# Designing a nanobody against a PemK/MazF family toxin

The target is a type II toxin-antitoxin system PemK/MazF family toxin from Candidatus Woesearchaeota archaeon.

Target sequence: MKQQDLVWVKLPFSDFSGSKIRPAVIVSNNSYNGQGKNVVVCAVTSKLEPKPYSTTLNQENLSEGALPLKSRIRTDKILQIEKSLVEAPFARINNETFDRLVNEAVKLLKRGKE

Starting nanobody, numbered sequentially rather than by an antibody scheme: QVQLQESGGGLVAAGGSLRLSCAASGNISTIIMFGWYRQAPGKERELVASIVENDKTVYADSVKGRFTISRDNAKNTVYLAMASLKPEDTAVYYCAAVIRRLDVDAGYEVINFLYWGQGTQVTVSS

The predicted pose of the binder on its target:
Amino acid sequence: MKQQDLVWVKLPFSDFSGSKIRPAVIVSNNSYNGQGKNVVVCAVTSKLEPKPYSTTLNQENLSEGALPLKSRIRTDKILQIEKSLVEAPFARINNETFDRLVNEAVKLLKRGKE
Amino acid sequence: QVQLQESGGGLVAAGGSLRLSCAASGNISTIIMFGWYRQAPGKERELVASIVENDKTVYADSVKGRFTISRDNAKNTVYLAMASLKPEDTAVYYCAAVIRRLDVDAGYEVINFLYWGQGTQVTVSS
Repeated sequence: MKQQDLVWVKLPFSDFSGSKIRPAVIVSNNSYNGQGKNVVVCAVTSKLEPKPYSTTLNQENLSEGALPLKSRIRTDKILQIEKSLVEAPFARINNETFDRLVNEAVKLLKRGKE
Repeated sequence: QVQLQESGGGLVAAGGSLRLSCAASGNISTIIMFGWYRQAPGKERELVASIVENDKTVYADSVKGRFTISRDNAKNTVYLAMASLKPEDTAVYYCAAVIRRLDVDAGYEVINFLYWGQGTQVTVSS
């Protein structure tokens, strides 16, 4: 699994709902990805209401694969997860979209926001 | 509660063709993506081809021009036509389906479920 991959991530089971997944983008660099059992991801949602610290995700934002639903990448929802929770890659975001994602993350982390 | 059944694998000579099928059954709501993945010995499972809503298809570079994914929505079945097979295509091929459901217990209401088939062996002899 590589930086910029869109992946299906396994959520904890509930007793009657079975196996659940969510899409996510791998944002950790490939040096980090190769050194341990974890990756860092940003959550992807099909809830399209405009929000700060997010990036629109459509088919045109992919370099590989297909997007099943129009989506939004949440740069405010950054998670470290074990690689074992990554079920399958299904797409990759292109470089321009990844750079926008990083810029949104920088806006989130900057000091002095009024 | 959803089952995926693959068929059509087997042994074939290099340059030959196979057609894989995967039928989805059970409590099916909306299938938003079918995918064919493959896993060769000692390798990670990789996406080979997928088909999403609006019939957009995608292929791995290694199979582009040789493989064709298609679906029959009336039968909830996805196909992989494989032509010009190479020994490098030898793997277990898995069907995957992503199904969208409403999750009434969660505030965001829409959730995806991923189901896998059991796998079917494709062996391409040199």

All structures and effects on binding described here are computed predictions, not measurements.

1. The variant V98→S/F113→H, with both changes in CDR3, is predicted to bind far worse than the starting nanobody, which remains the parent sequence. In the parent, V98 rests against the target's W8 and I21, and F113 lies along its K20. The variant cannot be placed reliably on the target, so its contacts are unknown. A small polar serine probably suits the hydrophobic W8 and I21 poorly, but either change could be responsible.

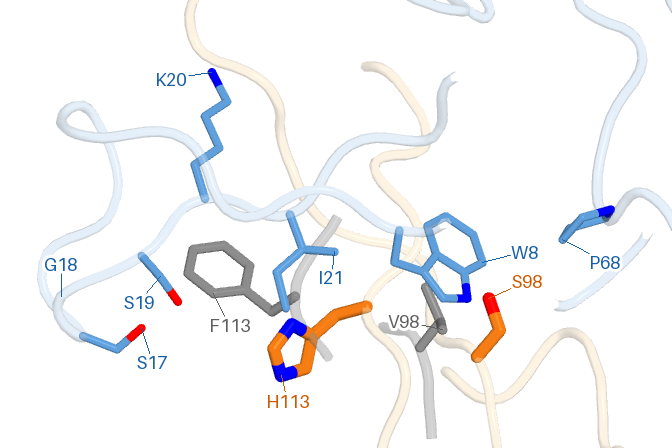
V98→S and F113→H near target W8, K20 and I21, with old side chains in gray, new ones in orange and target residues in blue. The close-ups each come from a single predicted structure, whose polar contacts are dashed; the description keeps to bonds found in a majority of the models.

2. With V110→I/L114→Y in CDR3, the modelled interface deteriorates sharply, and the pair is dropped. V110 only grazes target R22 and S46, whereas L114 sits against target I21 and E87. No dependable binding arrangement emerges for the variant. A tyrosine ring may be too bulky for the leucine's place, although its effect cannot be separated from that of the isoleucine.

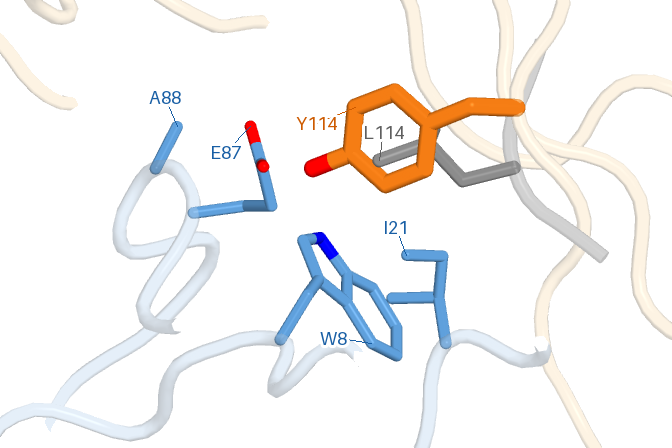
L114→Y beside target W8, I21, E87 and A88.

3. Combining I32→L in CDR1 with Y108→F in CDR3 leaves predicted binding about the same, so the parent sequence stands. I32 touches target P68 and L69, while leucine keeps only L69. Neither aromatic residue at 108 makes a lasting contact with the target. Position 32 appears to tolerate a differently branched hydrophobic side chain of the same size.

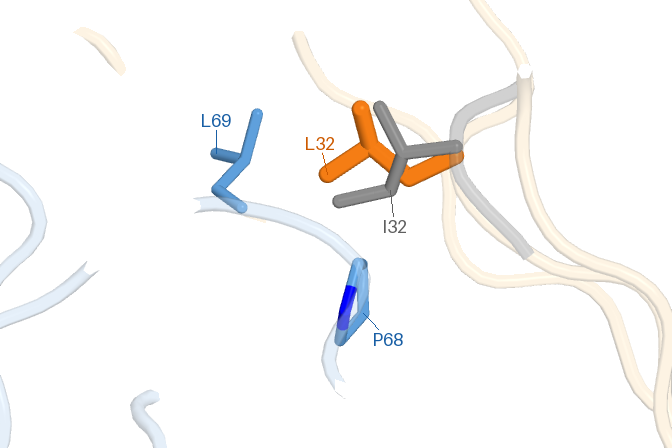
I32→L with target P68 and L69.

4. The CDR3 variant I111→L/F113→I is predicted to bind much as the parent does and is not kept. Leucine at 111 preserves the contact with target K20. At 113, isoleucine gives up K20 and meets target F16 and G18 instead, which suggests that an aromatic ring is not essential there.

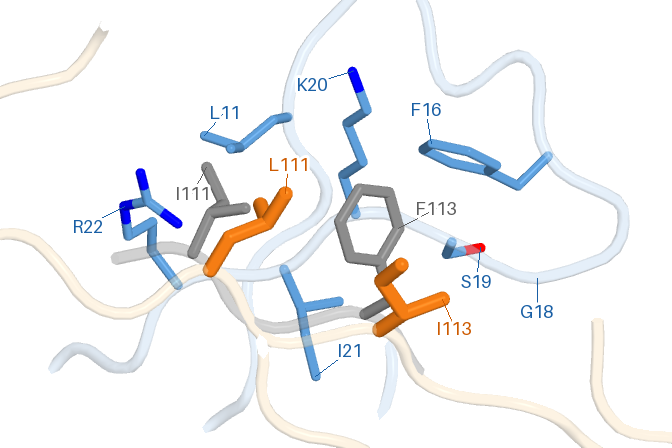
I111→L and F113→I among target residues including F16, G18 and K20.

5. R100→M, also in CDR3, makes no appreciable difference to the modelled interface, and arginine stays. Both side chains lean on target L69. That contact probably depends on the arginine's hydrocarbon stem, which methionine can imitate, more than on its charge.

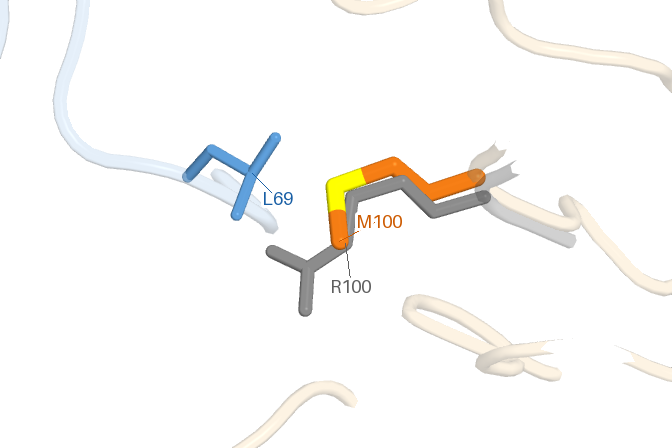
R100→M next to target L69.

6. After Y108→P/F113→D, predicted binding is essentially unchanged, and the parent is retained. Proline brushes target K47, where tyrosine had no consistent partner. Aspartate trades the phenylalanine's contact with target K20 for a hydrogen bond to target S19. Position 113 thus seems able to accept a small acidic residue, perhaps because the polar contact offsets the lost packing.

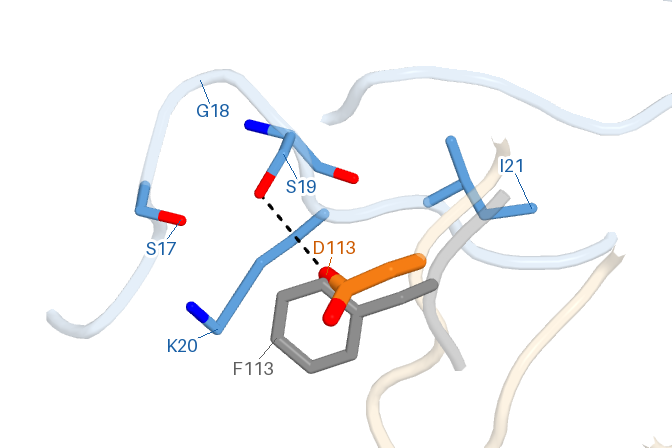
F113→D beside the target segment from S17 to I21.

7. The CDR3 change N112→L greatly improves the modelled interface, and this variant becomes the parent sequence. Asparagine touches target I21 and shares a backbone-to-backbone hydrogen bond with it. Leucine keeps both interactions and also reaches target W8 and L69. The likely explanation is that these target residues form a hydrophobic patch, which leucine covers without the cost of burying a polar amide.

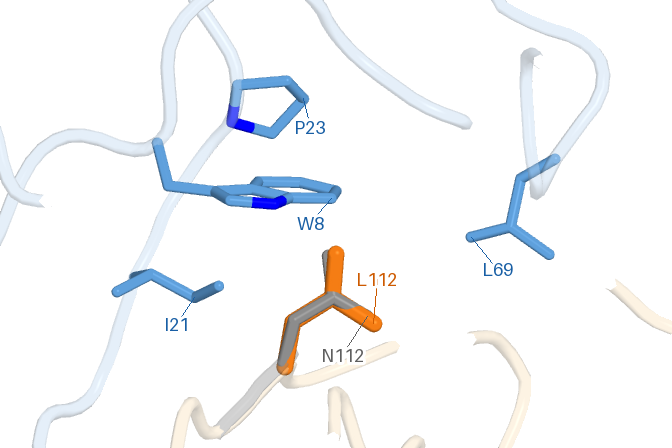
N112→L with target W8, I21, P23 and L69.

8. K56→V in CDR2, together with F113→Y, gives a variant predicted to bind about as well as the new parent. Valine loses the lysine's contact with target Q59 and finds no stable replacement, while tyrosine lies against target K20 as phenylalanine does. The Q59 contact appears to contribute little. Neither change is carried forward.

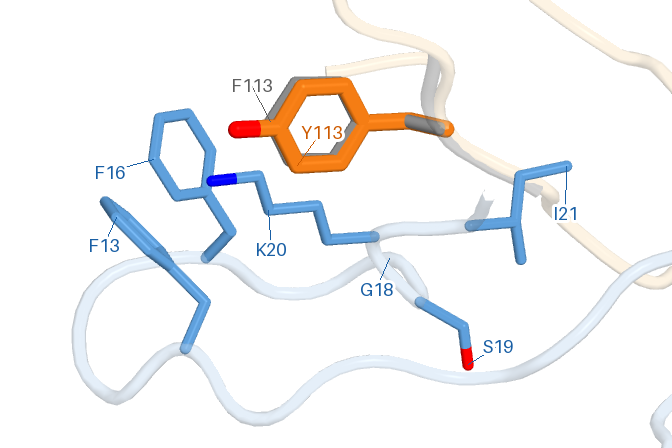
F113→Y near target F13, F16, S19 and K20.

9. The variant M33→L/Y115→F, altered in CDR1 and CDR3, is predicted to bind worse and is set aside. M33 spans target P68 and F90, but leucine reaches only P68. At 115, phenylalanine keeps the tyrosine's contact with target G18 and adds S17. Branched leucine may fit less well than flexible methionine, or the tyrosine hydroxyl may matter; the contacts do not settle which.

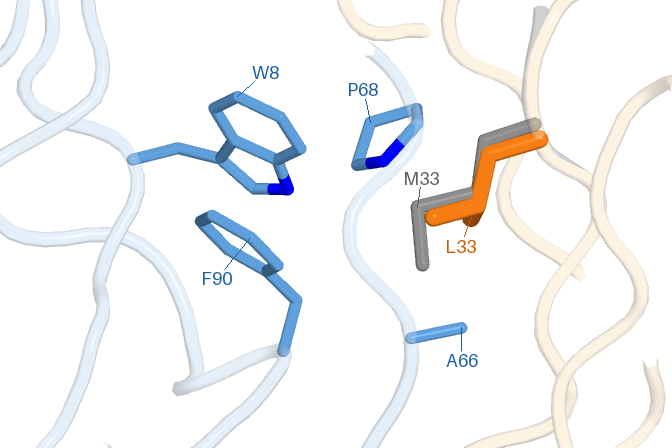
M33→L with target W8, A66, P68 and F90.

10. With V52→T in CDR2, the modelled interface holds steady, and the parent keeps valine. V52 nestles against target A66 and P68, whereas the more polar threonine only skims A66. The binder's M33 also gains target A66 and loses F90. Since this exchange carries no evident cost, the loss of F90 alone may not explain variant 9.

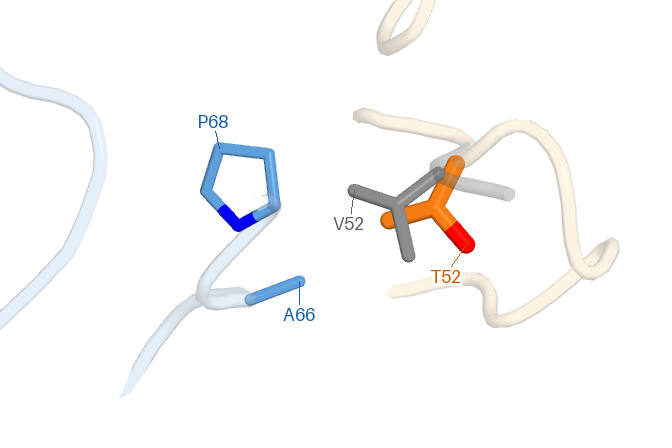
V52→T beside target A66 and P68.

11. R101→Y/L114→I in CDR3 has little effect on predicted binding and is not adopted. Neither residue at 101 engages the target consistently. L114 contacts target W8, I21 and E87, and its backbone hydrogen-bonds to that of target S19. Isoleucine retains all of this except W8, so a similar aliphatic side chain seems sufficient.

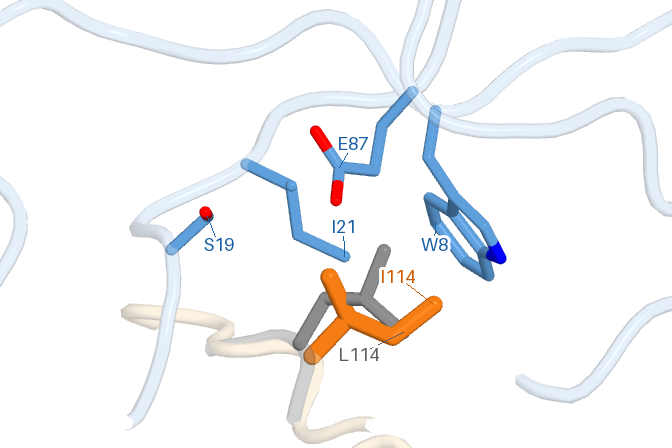
L114→I with target W8, S19, I21 and E87.

12. The pair I32→V/L112→E is predicted to bind far worse, leaving the parent in place. The shorter valine keeps target P68 but loses L69. Glutamate preserves the backbone hydrogen bond with target I21, yet gives up the leucine's packing against W8, I21 and L69. A charge at this hydrophobic patch is the likelier cause, given variant 7, although the change at 32 may contribute.

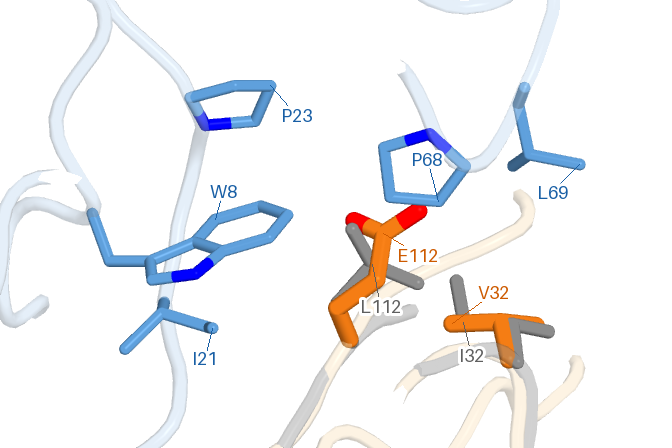
I32→V and L112→E near target W8, I21, P68 and L69.

13. When F113→R is made alone, the modelled interface deteriorates greatly, and the change is rejected. Arginine still lies against target K20, and the binder's M33 even gains a contact with target W8, so the contacts do not explain the result. Repulsion between arginine and the positively charged K20 is plausible. It would fit the tolerance of isoleucine, aspartate and tyrosine here, none of which is positive.

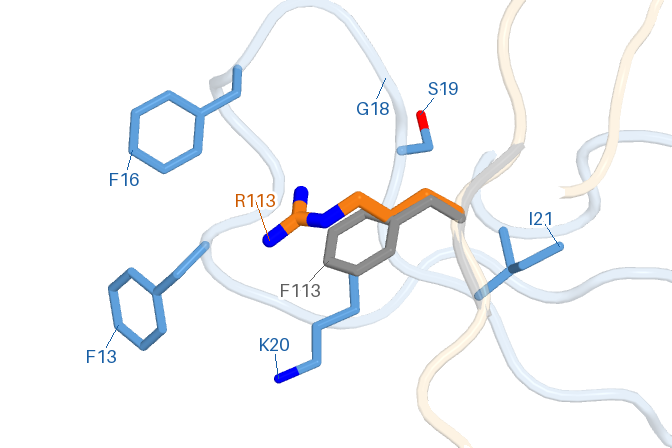
F113→R among target F13, F16, S19 and K20.

14. The variant L114→K is predicted to bind far worse, and leucine stays. Lysine keeps the backbone bond to target S19 and the contacts with I21 and E87, loses W8, and forms a salt bridge with E87. Elsewhere, the binder's framework loses its hold: Y37 no longer touches target A88 or hydrogen-bonds to the backbone of P89, and L47 leaves target F90. The salt bridge apparently cannot compensate for these losses and for placing a charge beside the hydrophobic I21.

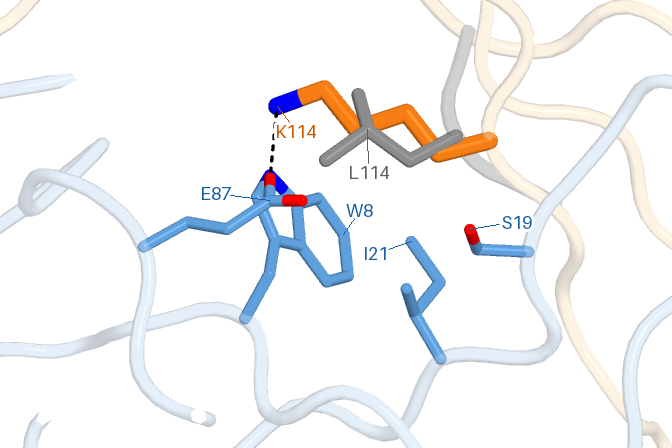
L114→K with target W8, S19, I21 and E87.

15. With K56→T/V58→A in CDR2, the modelled interface improves greatly, and both changes join L112 in the parent sequence. Lysine rests on target Q59, whereas threonine only lightly touches Q59 and A66. Alanine keeps the valine's contacts with target G65 and A66, and the binder's I111 loses target K20. These contacts do not account for the gain. Smaller side chains may let CDR2 settle more comfortably against the target loop, but neither change can be credited alone.

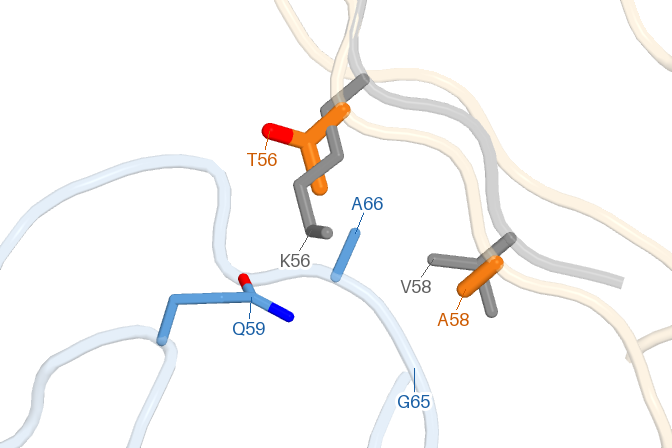
K56→T and V58→A beside target Q59, G65 and A66.

16. L114→I, now made by itself, leaves predicted binding about level with the parent and is not retained. Isoleucine again loses target W8 while keeping I21, E87 and the backbone bond to S19. The binder's E109 also loses contact with target R22, and its V110 loses a backbone hydrogen bond to target S46. As in variant 11, isoleucine seems an adequate substitute that offers no advantage.

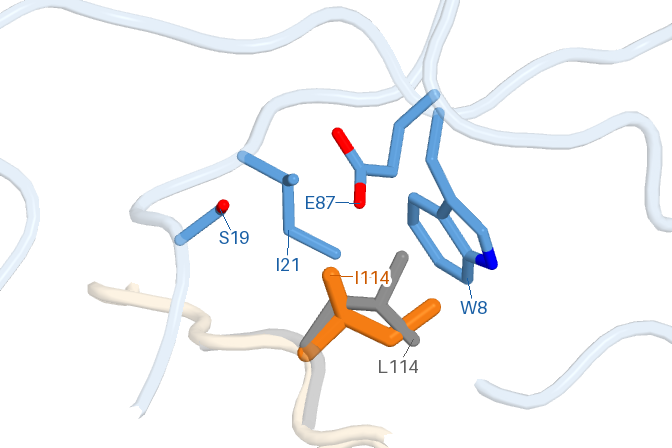
L114→I near target W8, S19, I21 and E87.

17. F113→Y on its own neither improves nor worsens the modelled interface appreciably, so phenylalanine remains. Both rings lie along target S19 and K20. The binder's E109 gains a salt bridge with target R22, to no clear benefit, perhaps because surface charges already interact well with water.

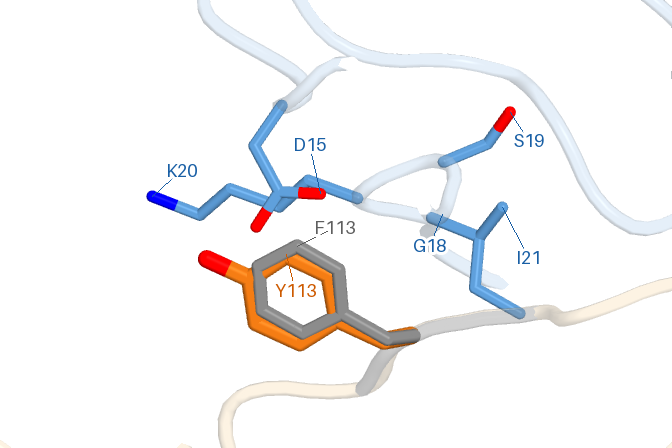
F113→Y with target D15, G18, S19, K20 and I21.

The best design overall is variant 15, which carries K56→T/V58→A/N112→L and is predicted to bind far better than the starting nanobody, with a confidently modelled interface.

Final sequence: QVQLQESGGGLVAAGGSLRLSCAASGNISTIIMFGWYRQAPGKERELVASIVENDTTAYADSVKGRFTISRDNAKNTVYLAMASLKPEDTAVYYCAAVIRRLDVDAGYEVILFLYWGQGTQVTVSS

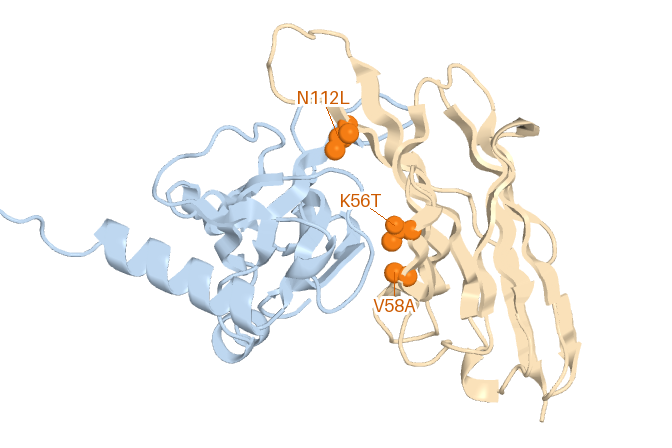
The whole final complex, with the target in pale blue, the binder in pale orange and the changed side chains T56, A58 and L112 as orange spheres.

For this target, the predictions favor aliphatic CDR3 side chains over the hydrophobic patch formed by its W8, I21 and L69. Leucine at binder position 112 has the clearest support, accompanied by V98 and by leucine or isoleucine at 114. Backbone hydrogen bonds from 112 and 114 to target I21 and S19 align the loop along a target strand. On either side, the binder's E109 and V110 meet the region around target T45 and S46, and its Y115 meets target S17 and G18.

Against the target loop from G65 to L69, the favored design presents hydrophobic I32, M33 and V52, together with the small pair T56 and A58. The framework residues Y37, L47 and W116 cover target E87 to F90 and appear worth preserving, although none is varied here.

The predictions argue against charged residues at binder positions 112 and 114, even where a salt bridge can form, and against arginine at 113, an otherwise permissive position beside target K20. They also disfavor V98→S/F113→H, V110→I/L114→Y and M33→L/Y115→F as pairs, without showing which member of each is responsible.